# Mutating a nanobody against ribosomal protein eL31

The target is large ribosomal subunit protein eL31 from the TACK group: MEERLLVIPLKRAYYYTRWRRVEKAVKLLKEKVAKHMKAKEVKLSTAVNEALWSRGAQKPPRRLEVKAVKDEDGVVWVRLQSEETS

The starting nanobody, numbered sequentially along its chain: QVQLVESGGGSVQAGGSLRLSCVASGDIRYIFAYGWFRQAPGKEREGVAALDLFERRTYYADSVKGRFTVSLDNAKNTVYLQMNSLKPEDTALYYCAAALPSRGNPLRVSTYKYWGQGTQVTVSA

This is the structural model for those sequences.
């Protein structure tokens, strides 16, 4: 297992129309994590998705502090740095 | 290395309740799921209940839905199985298990890497 603590900027999502911003933020987060970790696939925890959508579709956070863990198959599992496990 | 230690087993009459505990220790940073399994004599080990920590979702075998509840106390790193309305067919050796990140089914034995020693539950008619 390889683990990295990352702060991912997401402000580019605000270049899109309001109702699509969070969808673009999700995509941007996955792309940046995949690049940092050389991931074959990126999966987001429920807590990460909740953080992205927490203020509705129009107001994603401008950055997100995550913990990324790469498994032996090259899949990266993303949690919040602040995430409780239950 | 992850160590799992079960406790709380015992004998009860049908209709009774027990709560099993499983204390996890060691390098638990990467555990994404905990599961409870059981094995009766002459039968294969089967999944009973599981807690997926990544998606924050619980899973239950059909035979125990509505009667059993799995939970986690993060402060104590302890997984619980609350067993209510116990039946004689629930009699088995109960195991706690922990999984590393994977796509595996949370109720399948093959998904889990770390296992406890088991605690006996006996339900008399």
């Amino acid at each position: 297992m390889e683990e990295r603590l990352l702060v991912i900027p997401l402000k580019r999502a605000y270049y899109y129309t309001r109702w699509r911003r969070v969808e673009k933020a999700v995509k941007l987060l996955k792309e940046k994590v995949a690049k940092h970790m050389k991931a074959k696939e990126v999966k987001l925890s429920t807590a990460v998705n909740e953080a992205l959508w927490s203020r509705g579709a129009q107001k994603p956070p401008r950055r997100l502090e995550v913990k990324a863990v790469k498994d032996e198959d090259g899949v990266v599992w993303v949690r919040l740095q602040s995430e409780e496990t239950s | 290395q992850v160590q799992l230690v079960e406790s709380g087993g015992g004998s009860v009459q049908a209709g009774g309740s027990l709560r099993l505990s499983c204390v996890a220790s060691g390098d638990i940073r990467y555990i994404f799921a905990y599961g409870w399994f059981r094995q009766a004599p002459g039968k294969e080990r089967e999944g009973v209940a599981a807690l997926d920590l990544f998606e924050r979702r619980t899973y239950y075998a059909d035979s125990v839905k509505g009667r059993f509840t799995v939970s986690l106390d993060n402060a104590k790193n302890t997984v619980y199985l609350q067993m209510n309305s116990l039946k004689p067919e629930d009699t088995a050796l109960y195991y706690c298990a922990a999984a590393l990140p994977s796509r595996g089914n949370p109720l399948r034995v093959s998904t889990y890497k770390y296992w406890g020693q088991g605690t006996q539950v006996t339900v008399s008619a």

All structures and binding effects here are model predictions, not experimental findings.

## Design 1

Y30->F/F54->G/P101->L/S102->N alters all three binder CDRs. Y30 rests on target M1, E3 and V69. F54 packs against target K43, L44, S45, W77, V78 and R79 and forms a backbone-to-backbone hydrogen bond with T46. P101 lies on target M1 and W77, and S102 grazes W77.

Relative to the starting sequence, these mutations make the predicted interaction much weaker. No reliable pose emerges. Losing the extensively packed F54 ring is a plausible cause, though it is not tested alone.

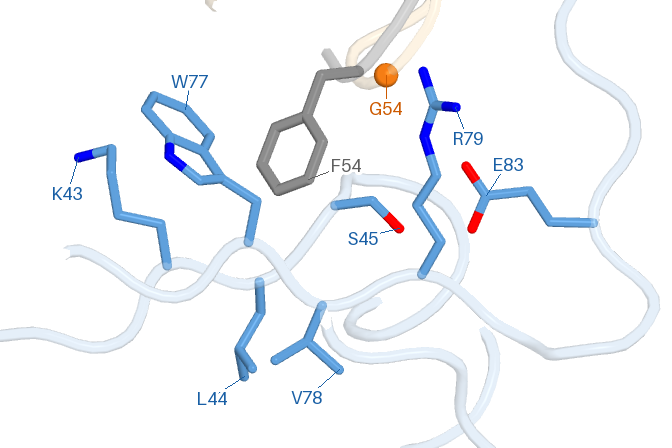
F54->G laid onto the parent's pose near target K43, W77 and R79, with the old side chain gray, the new one orange and target residues blue. Here and below, any dashes link polar atoms that lie close in one sampled model; the text counts only contacts that most of the models share.

## Design 2

Y30->F/E55->D/R56->M/S102->T revisits binder Y30, on target M1, E3 and V69, and S102, beside W77. In CDR2, E55 hydrogen-bonds through its backbone to target T46, and R56 forms a salt bridge with target E50.

Under these mutations, predicted affinity moves downward. F30 loses target E3, D55 still bonds to T46, T102 still grazes W77, and M56 finds no steady partner. Binder F54 also loses its backbone bond, and L53 and N74 lose contacts with target T85. Neutral methionine cannot pair with E50, which probably contributes.

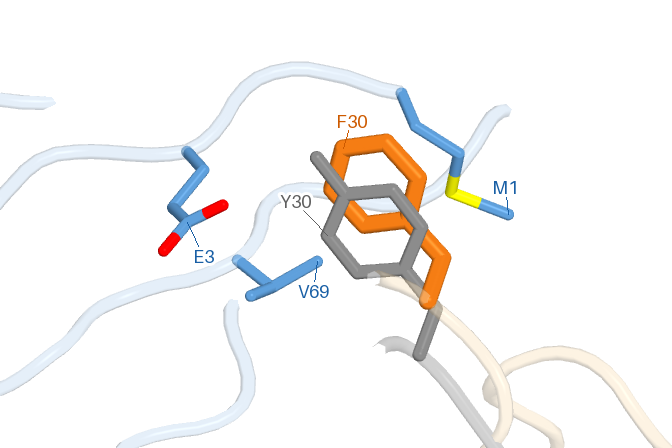
Y30->F with target M1, E3 and V69.

## Design 3

L53->P/R56->S replaces two CDR2 residues: L53, which leans on target T85, and R56, the partner of target E50.

The pair is predicted to weaken binding greatly, and the model cannot place the binder with confidence. Serine cannot supply the salt bridge, and proline may distort the backbone just before binder F54.

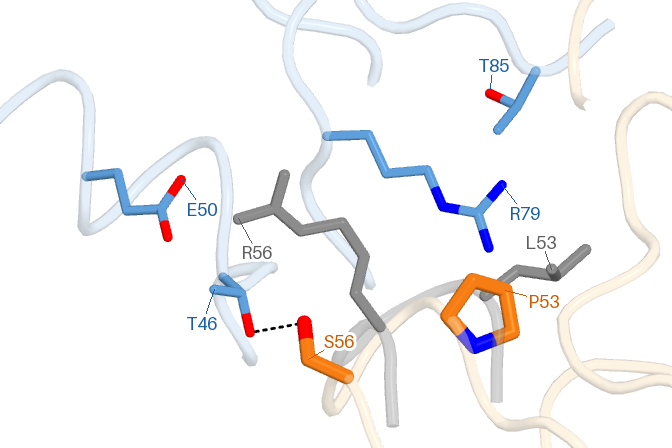
L53->P/R56->S with target T46, E50, R79 and T85.

## Design 4

L53->F/F54->W enlarges neighboring binder residues. L53 touches target T85, while F54 sits against the target's K43–S45 and W77–R79 segments.

By the model's reckoning, this variant is a far weaker binder than the parent sequence. Its pose is uncertain. Tryptophan may be too large for the space phenylalanine fills, although added bulk at 53 could also matter.

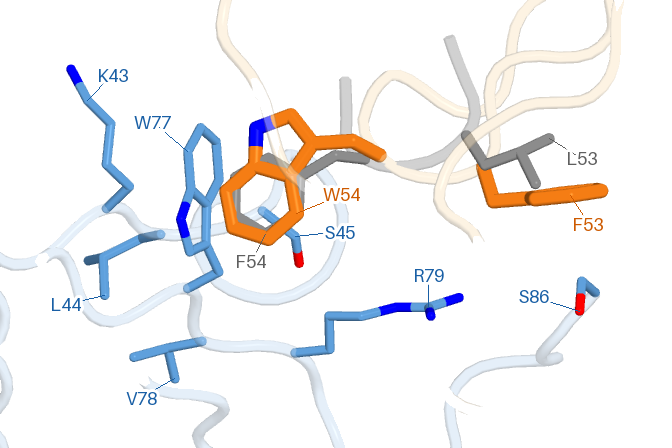
L53->F/F54->W with target K43, W77, R79 and S86.

## Design 5

R29->S/F32->L changes two CDR1 residues, both of which only brush target R79.

If these mutations are applied, binding is expected to go up. S29 makes a backbone hydrogen bond to target K67, and L32 packs against W77 and R79. Framework N74 trades its hydrogen bond with target S86 for one with E84. Removing a positive charge near target R79 may help, as may the closer packing at 32. This design becomes the parent sequence.

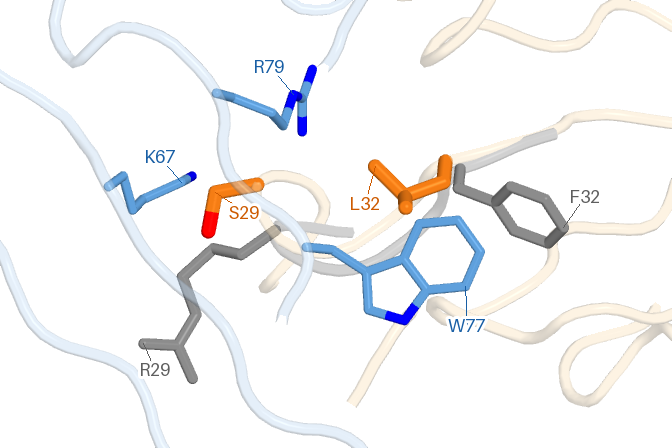
R29->S/F32->L with target K67, W77 and R79.

## Design 6

F54->Y/L100->I adds a hydroxyl to the binder ring lying between target K43–S45 and W77–R79, and moves the branch point of CDR3 L100, which touches target M1.

In this variant, the modelled interaction is sharply weakened. No dependable pose remains, despite two conservative substitutions. The hydroxyl may lack room or a bonding partner, or beta-branched isoleucine may disturb CDR3.

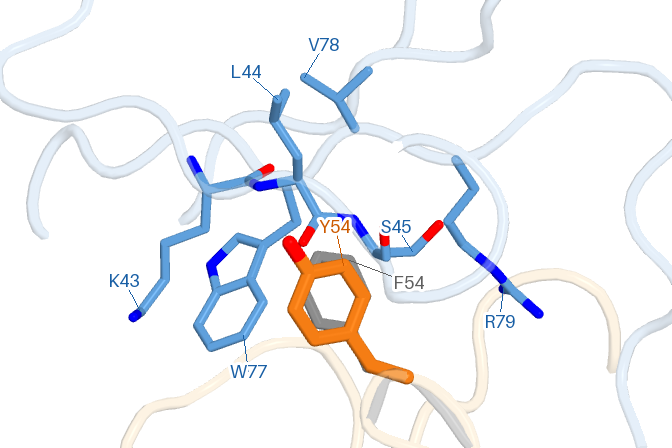
F54->Y laid onto the parent's pose near target K43, S45, W77 and R79.

## Design 7

I28->T/Y30->R/L32->F/E55->D mostly concerns CDR1. Binder I28 has no steady contact, Y30 hydrogen-bonds to target E3 and rests on E3 and V69, L32 lies on W77 and R79, and E55 bonds to T46.

Relative to the parent sequence, the mutations make the predicted interaction weaker. R30 gains a salt bridge with target E3 but gives up the packing. F32 keeps leucine's partners, T28 stays unengaged, and D55 retains only its backbone bond. Binder R103 gains packing on target W77, while N74 loses its bond to E84. The new charge pair apparently does not offset the losses.

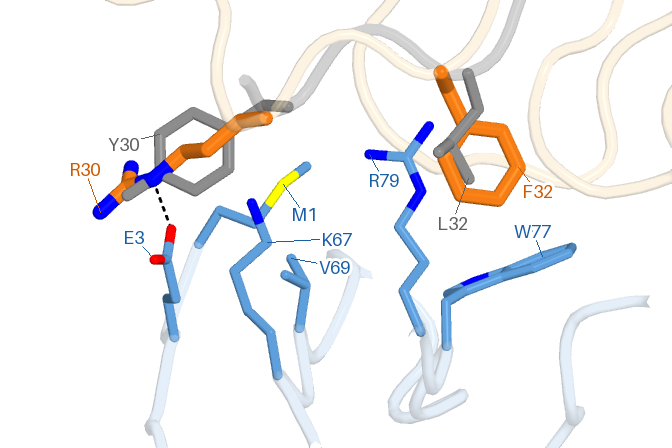
Y30->R/L32->F with target E3, V69, W77 and R79.

## Design 8

Y30->N/L32->Y/L53->K/R108->S replaces binder Y30, on target E3 and V69, L32, on W77 and R79, and L53, on T85. R108 in CDR3 has no lasting contact.

Under these mutations, computed affinity moves upward. N30 touches target M1 and hydrogen-bonds to both E3 and K67, while Y32 keeps the packing on W77 and R79. An amide can both donate and accept hydrogen bonds, which plausibly suits this acid and base. The gain comes even though K53 sits near the like-charged target R79 and binder E55 keeps only its backbone bond to T46. S108 makes no steady contact. All four mutations are carried forward.

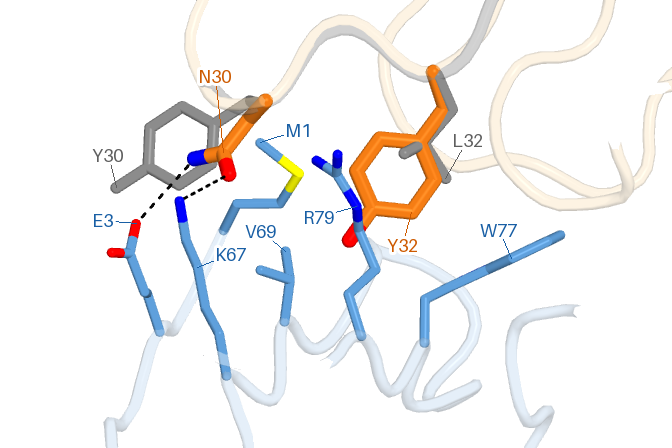
Y30->N/L32->Y with target E3, K67, W77 and R79.

## Design 9

S29->Y/P101->N changes binder S29, whose backbone now bonds to target R79, and P101, which rests on target W77.

The pair is predicted to weaken binding severely, leaving no trustworthy pose. Proline stiffens a loop and stacks well on aromatic rings, so asparagine may sacrifice both shape and packing. The bulk of Y29 could also contribute.

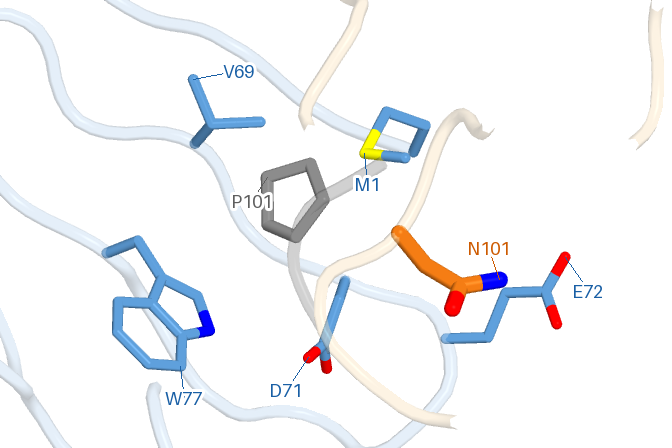
P101->N with target M1, V69, D71 and W77.

## Design 10

N30->R/Y32->F/E55->D/R56->G spans CDR1 and CDR2. Binder N30 touches target M1 and bonds to E3 and K67, Y32 covers W77 and R79, E55 bonds through its backbone to T46, and R56 lies on T46 while pairing with E50.

By the model's reckoning, this variant binds far more weakly than the parent sequence. It has no well-defined placement. Glycine removes the salt bridge, and arginine at 30 may repel target K67.

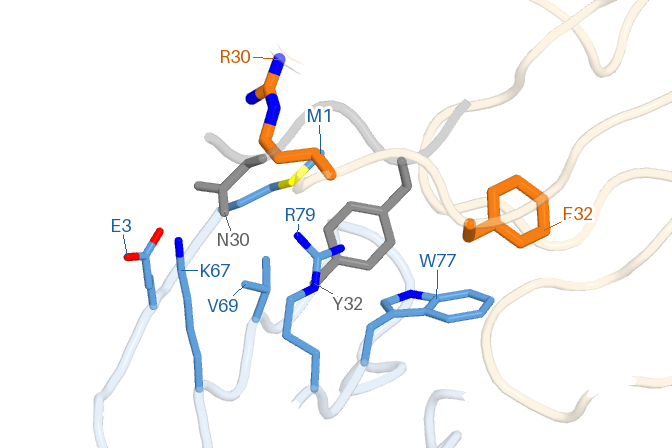
N30->R/Y32->F with target E3, K67, W77 and R79.

## Design 11

F54->W/E55->D/L100->Y/P101->A alters two adjacent pairs. Binder F54 packs between the target segments, and both it and E55 bond to T46. L100 and P101 touch target M1 and W77, respectively.

If these mutations are applied, binding is expected to go down steeply. The model finds no convincing pose. Crowding at 54 and 100, or a looser CDR3 without proline, could each be responsible.

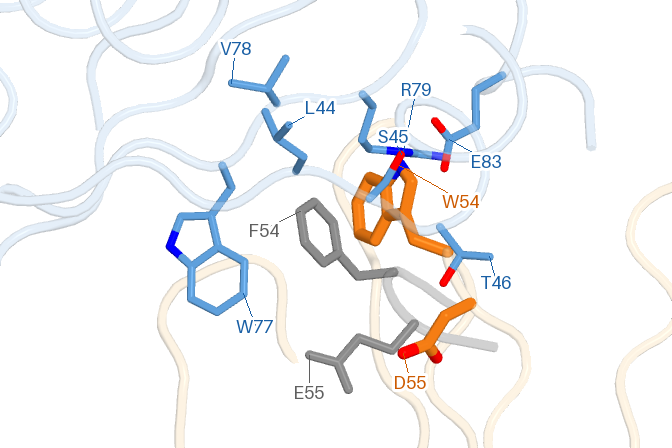
F54->W/E55->D laid onto the parent's pose near target S45, T46, W77 and R79.

## Design 12

S29->L/P106->R changes binder S29, with its backbone bond to target R79, and CDR3 P106, which has no steady target contact.

In this variant, the predicted interaction is strengthened. L29 keeps the backbone bond, and R106 only grazes target W77. These contacts do not explain the gain. Both mutations enter the parent sequence.

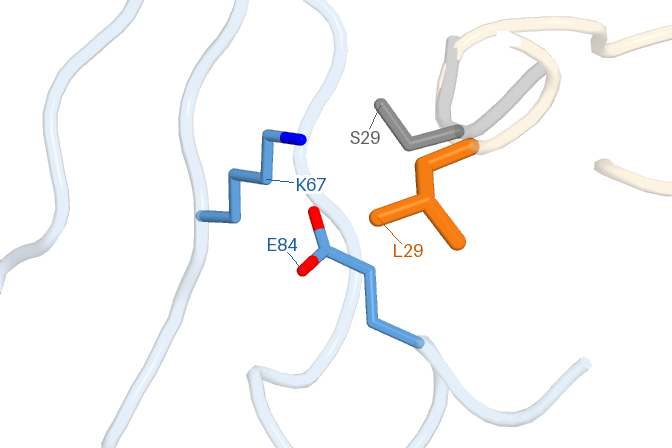
S29->L with target K67 and E84.

## Design 13

N30->G/P101->E removes the binder amide that bonds to target E3 and K67, and replaces the proline now nestled against target M1, V69 and W77.

Relative to the parent sequence, the pair makes the modelled interaction much weaker. No credible pose results. Glutamate brings a charge to a largely nonpolar patch near acidic target D71, probably compounding the lost hydrogen bonds.

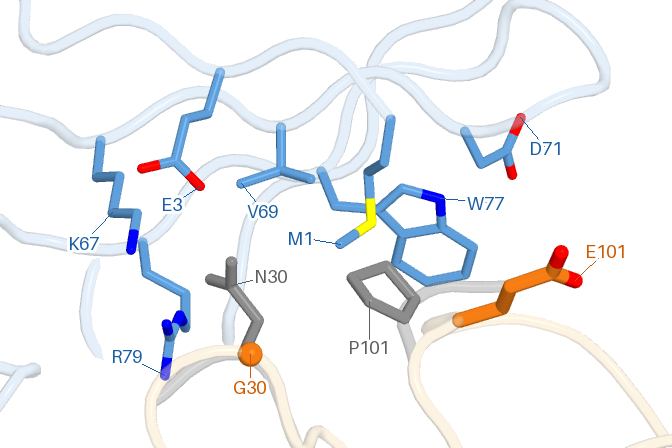
N30->G/P101->E laid onto the parent's pose near target E3, K67, V69 and W77.

## Design 14

Y32->L/F54->Y/R56->Y/S102->R involves every CDR. Binder Y32 packs on target W77 and R79 and now hydrogen-bonds to R79. F54 fills its usual site, R56 meets target T46 and E50, and S102 brushes D71 and W77.

Under these mutations, predicted affinity falls a long way, and the pose is unresolved. Leucine at 32 was tolerated in design 5, so suspicion falls more on the hydroxyl at 54 and the missing salt bridge, though R102 is not excluded.

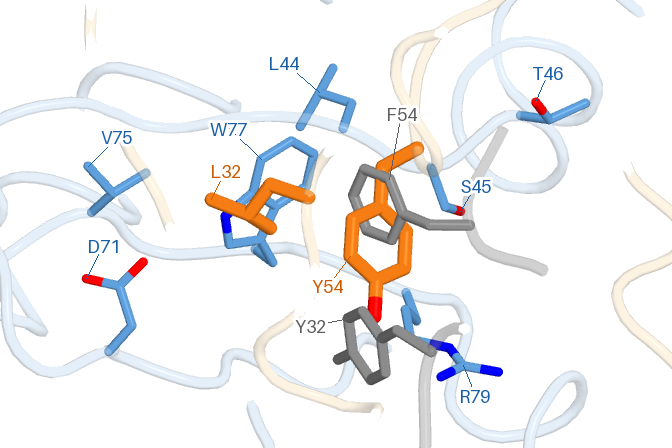
Y32->L/F54->Y with target T46, D71, W77 and R79.

## Design 15

N30->G/R106->F replaces binder N30, bonded to target E3 and K67, and R106, which lightly touches target W77.

The pair is predicted to weaken binding. Neither new residue makes steady contact, although binder L29 gains packing on target E84. The lost N30 hydrogen bonds are the likeliest cause. A pose survives here with G30, suggesting that P101->E accounts for much of the larger drop in design 13.

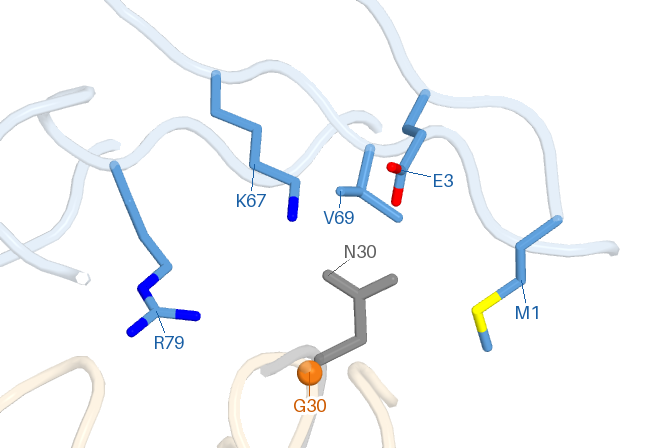
N30->G with target E3, K67 and V69.

## Design 16

N30->F/Y32->D/L100->N/R103->H changes binder N30, bonded to target E3 and K67, Y32, on W77 and R79, and L100, on M1. R103 forms a salt bridge with target E41 while lying near the like-charged K43.

By the model's reckoning, this variant is a much weaker binder than the parent sequence. It cannot be placed reliably. Phenylalanine lacks the amide's bonding groups, the polar residues at 32 and 100 offer less packing surface, and histidine is mostly uncharged, so several losses probably add up.

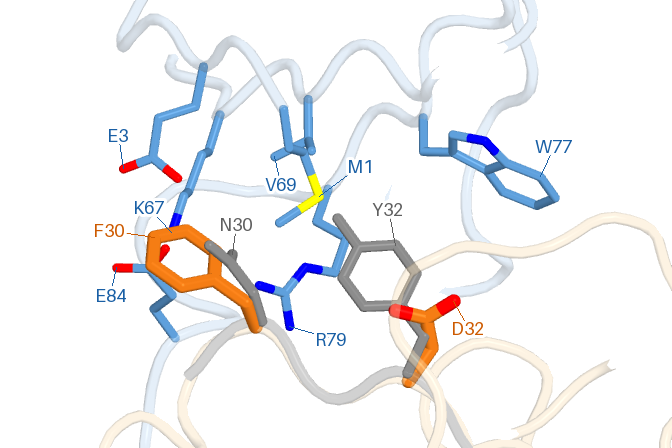
N30->F/Y32->D laid onto the parent's pose near target E3, K67, W77 and R79.

## Design 17

F54->Q/L100->D puts polar side chains in place of binder F54, against target K43–S45 and W77–R79, and L100, against target M1.

If the pair is applied, binding is expected to go down sharply. Again there is no dependable pose. Both sites appear to prefer nonpolar packing, though the two effects cannot be separated.

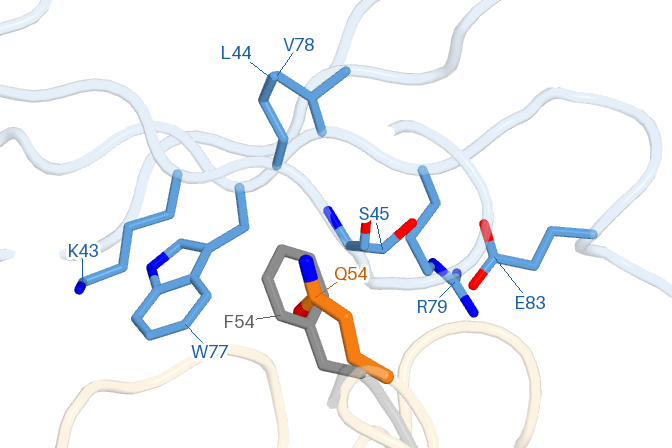
F54->Q laid onto the parent's pose near target K43, L44, W77 and R79.

## What the target wants

The best sequence is design 12, which carries R29->L/Y30->N/F32->Y/L53->K/P106->R/R108->S relative to the start. It is predicted to bind far better than the starting nanobody, with a confidently modelled interface.

Its sequence: QVQLVESGGGSVQAGGSLRLSCVASGDILNIYAYGWFRQAPGKEREGVAALDKFERRTYYADSVKGRFTVSLDNAKNTVYLQMNSLKPEDTALYYCAAALPSRGNRLSVSTYKYWGQGTQVTVSA

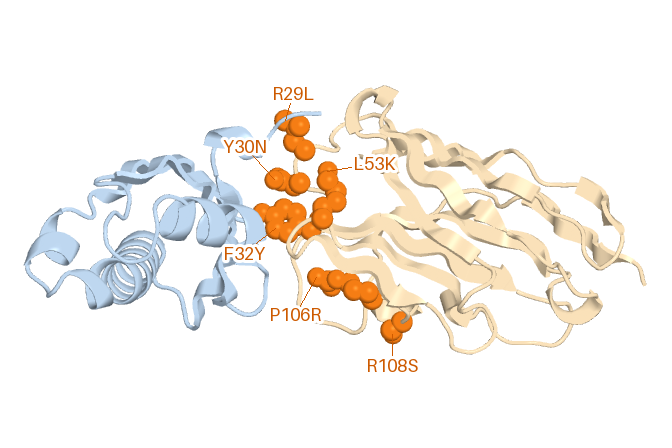
The whole final complex, with the target pale blue, the binder pale orange and side chains that differ from the start as orange spheres.

No mutation is tested alone, so preferences at individual positions are inferences. The predictions favor phenylalanine at binder 54, packed against target K43–S45 and W77–R79, with the backbones of 54 and 55 bonded to T46. In CDR3 they favor leucine at 100 on target M1 and proline at 101 against M1, V69 and W77. Every design changing 54, 100 or 101 loses its pose, even with conservative replacements.

Around this core, the predictions favor arginine at binder 56 for target E50 and, on thinner evidence, at 103 for E41. In CDR1 they favor asparagine at 30 to bridge target E3 and K67, and tyrosine at 32 to cover W77 and bond to R79. Binder positions 29 and 53 are more accommodating, with 29 binding through its backbone.

The predictions argue against resizing or adding polarity to binder F54, putting polar residues at 100 or 101, removing the charge at 56, and using glycine or arginine at 30. Aspartate at 55 also appears only in designs predicted to bind more weakly.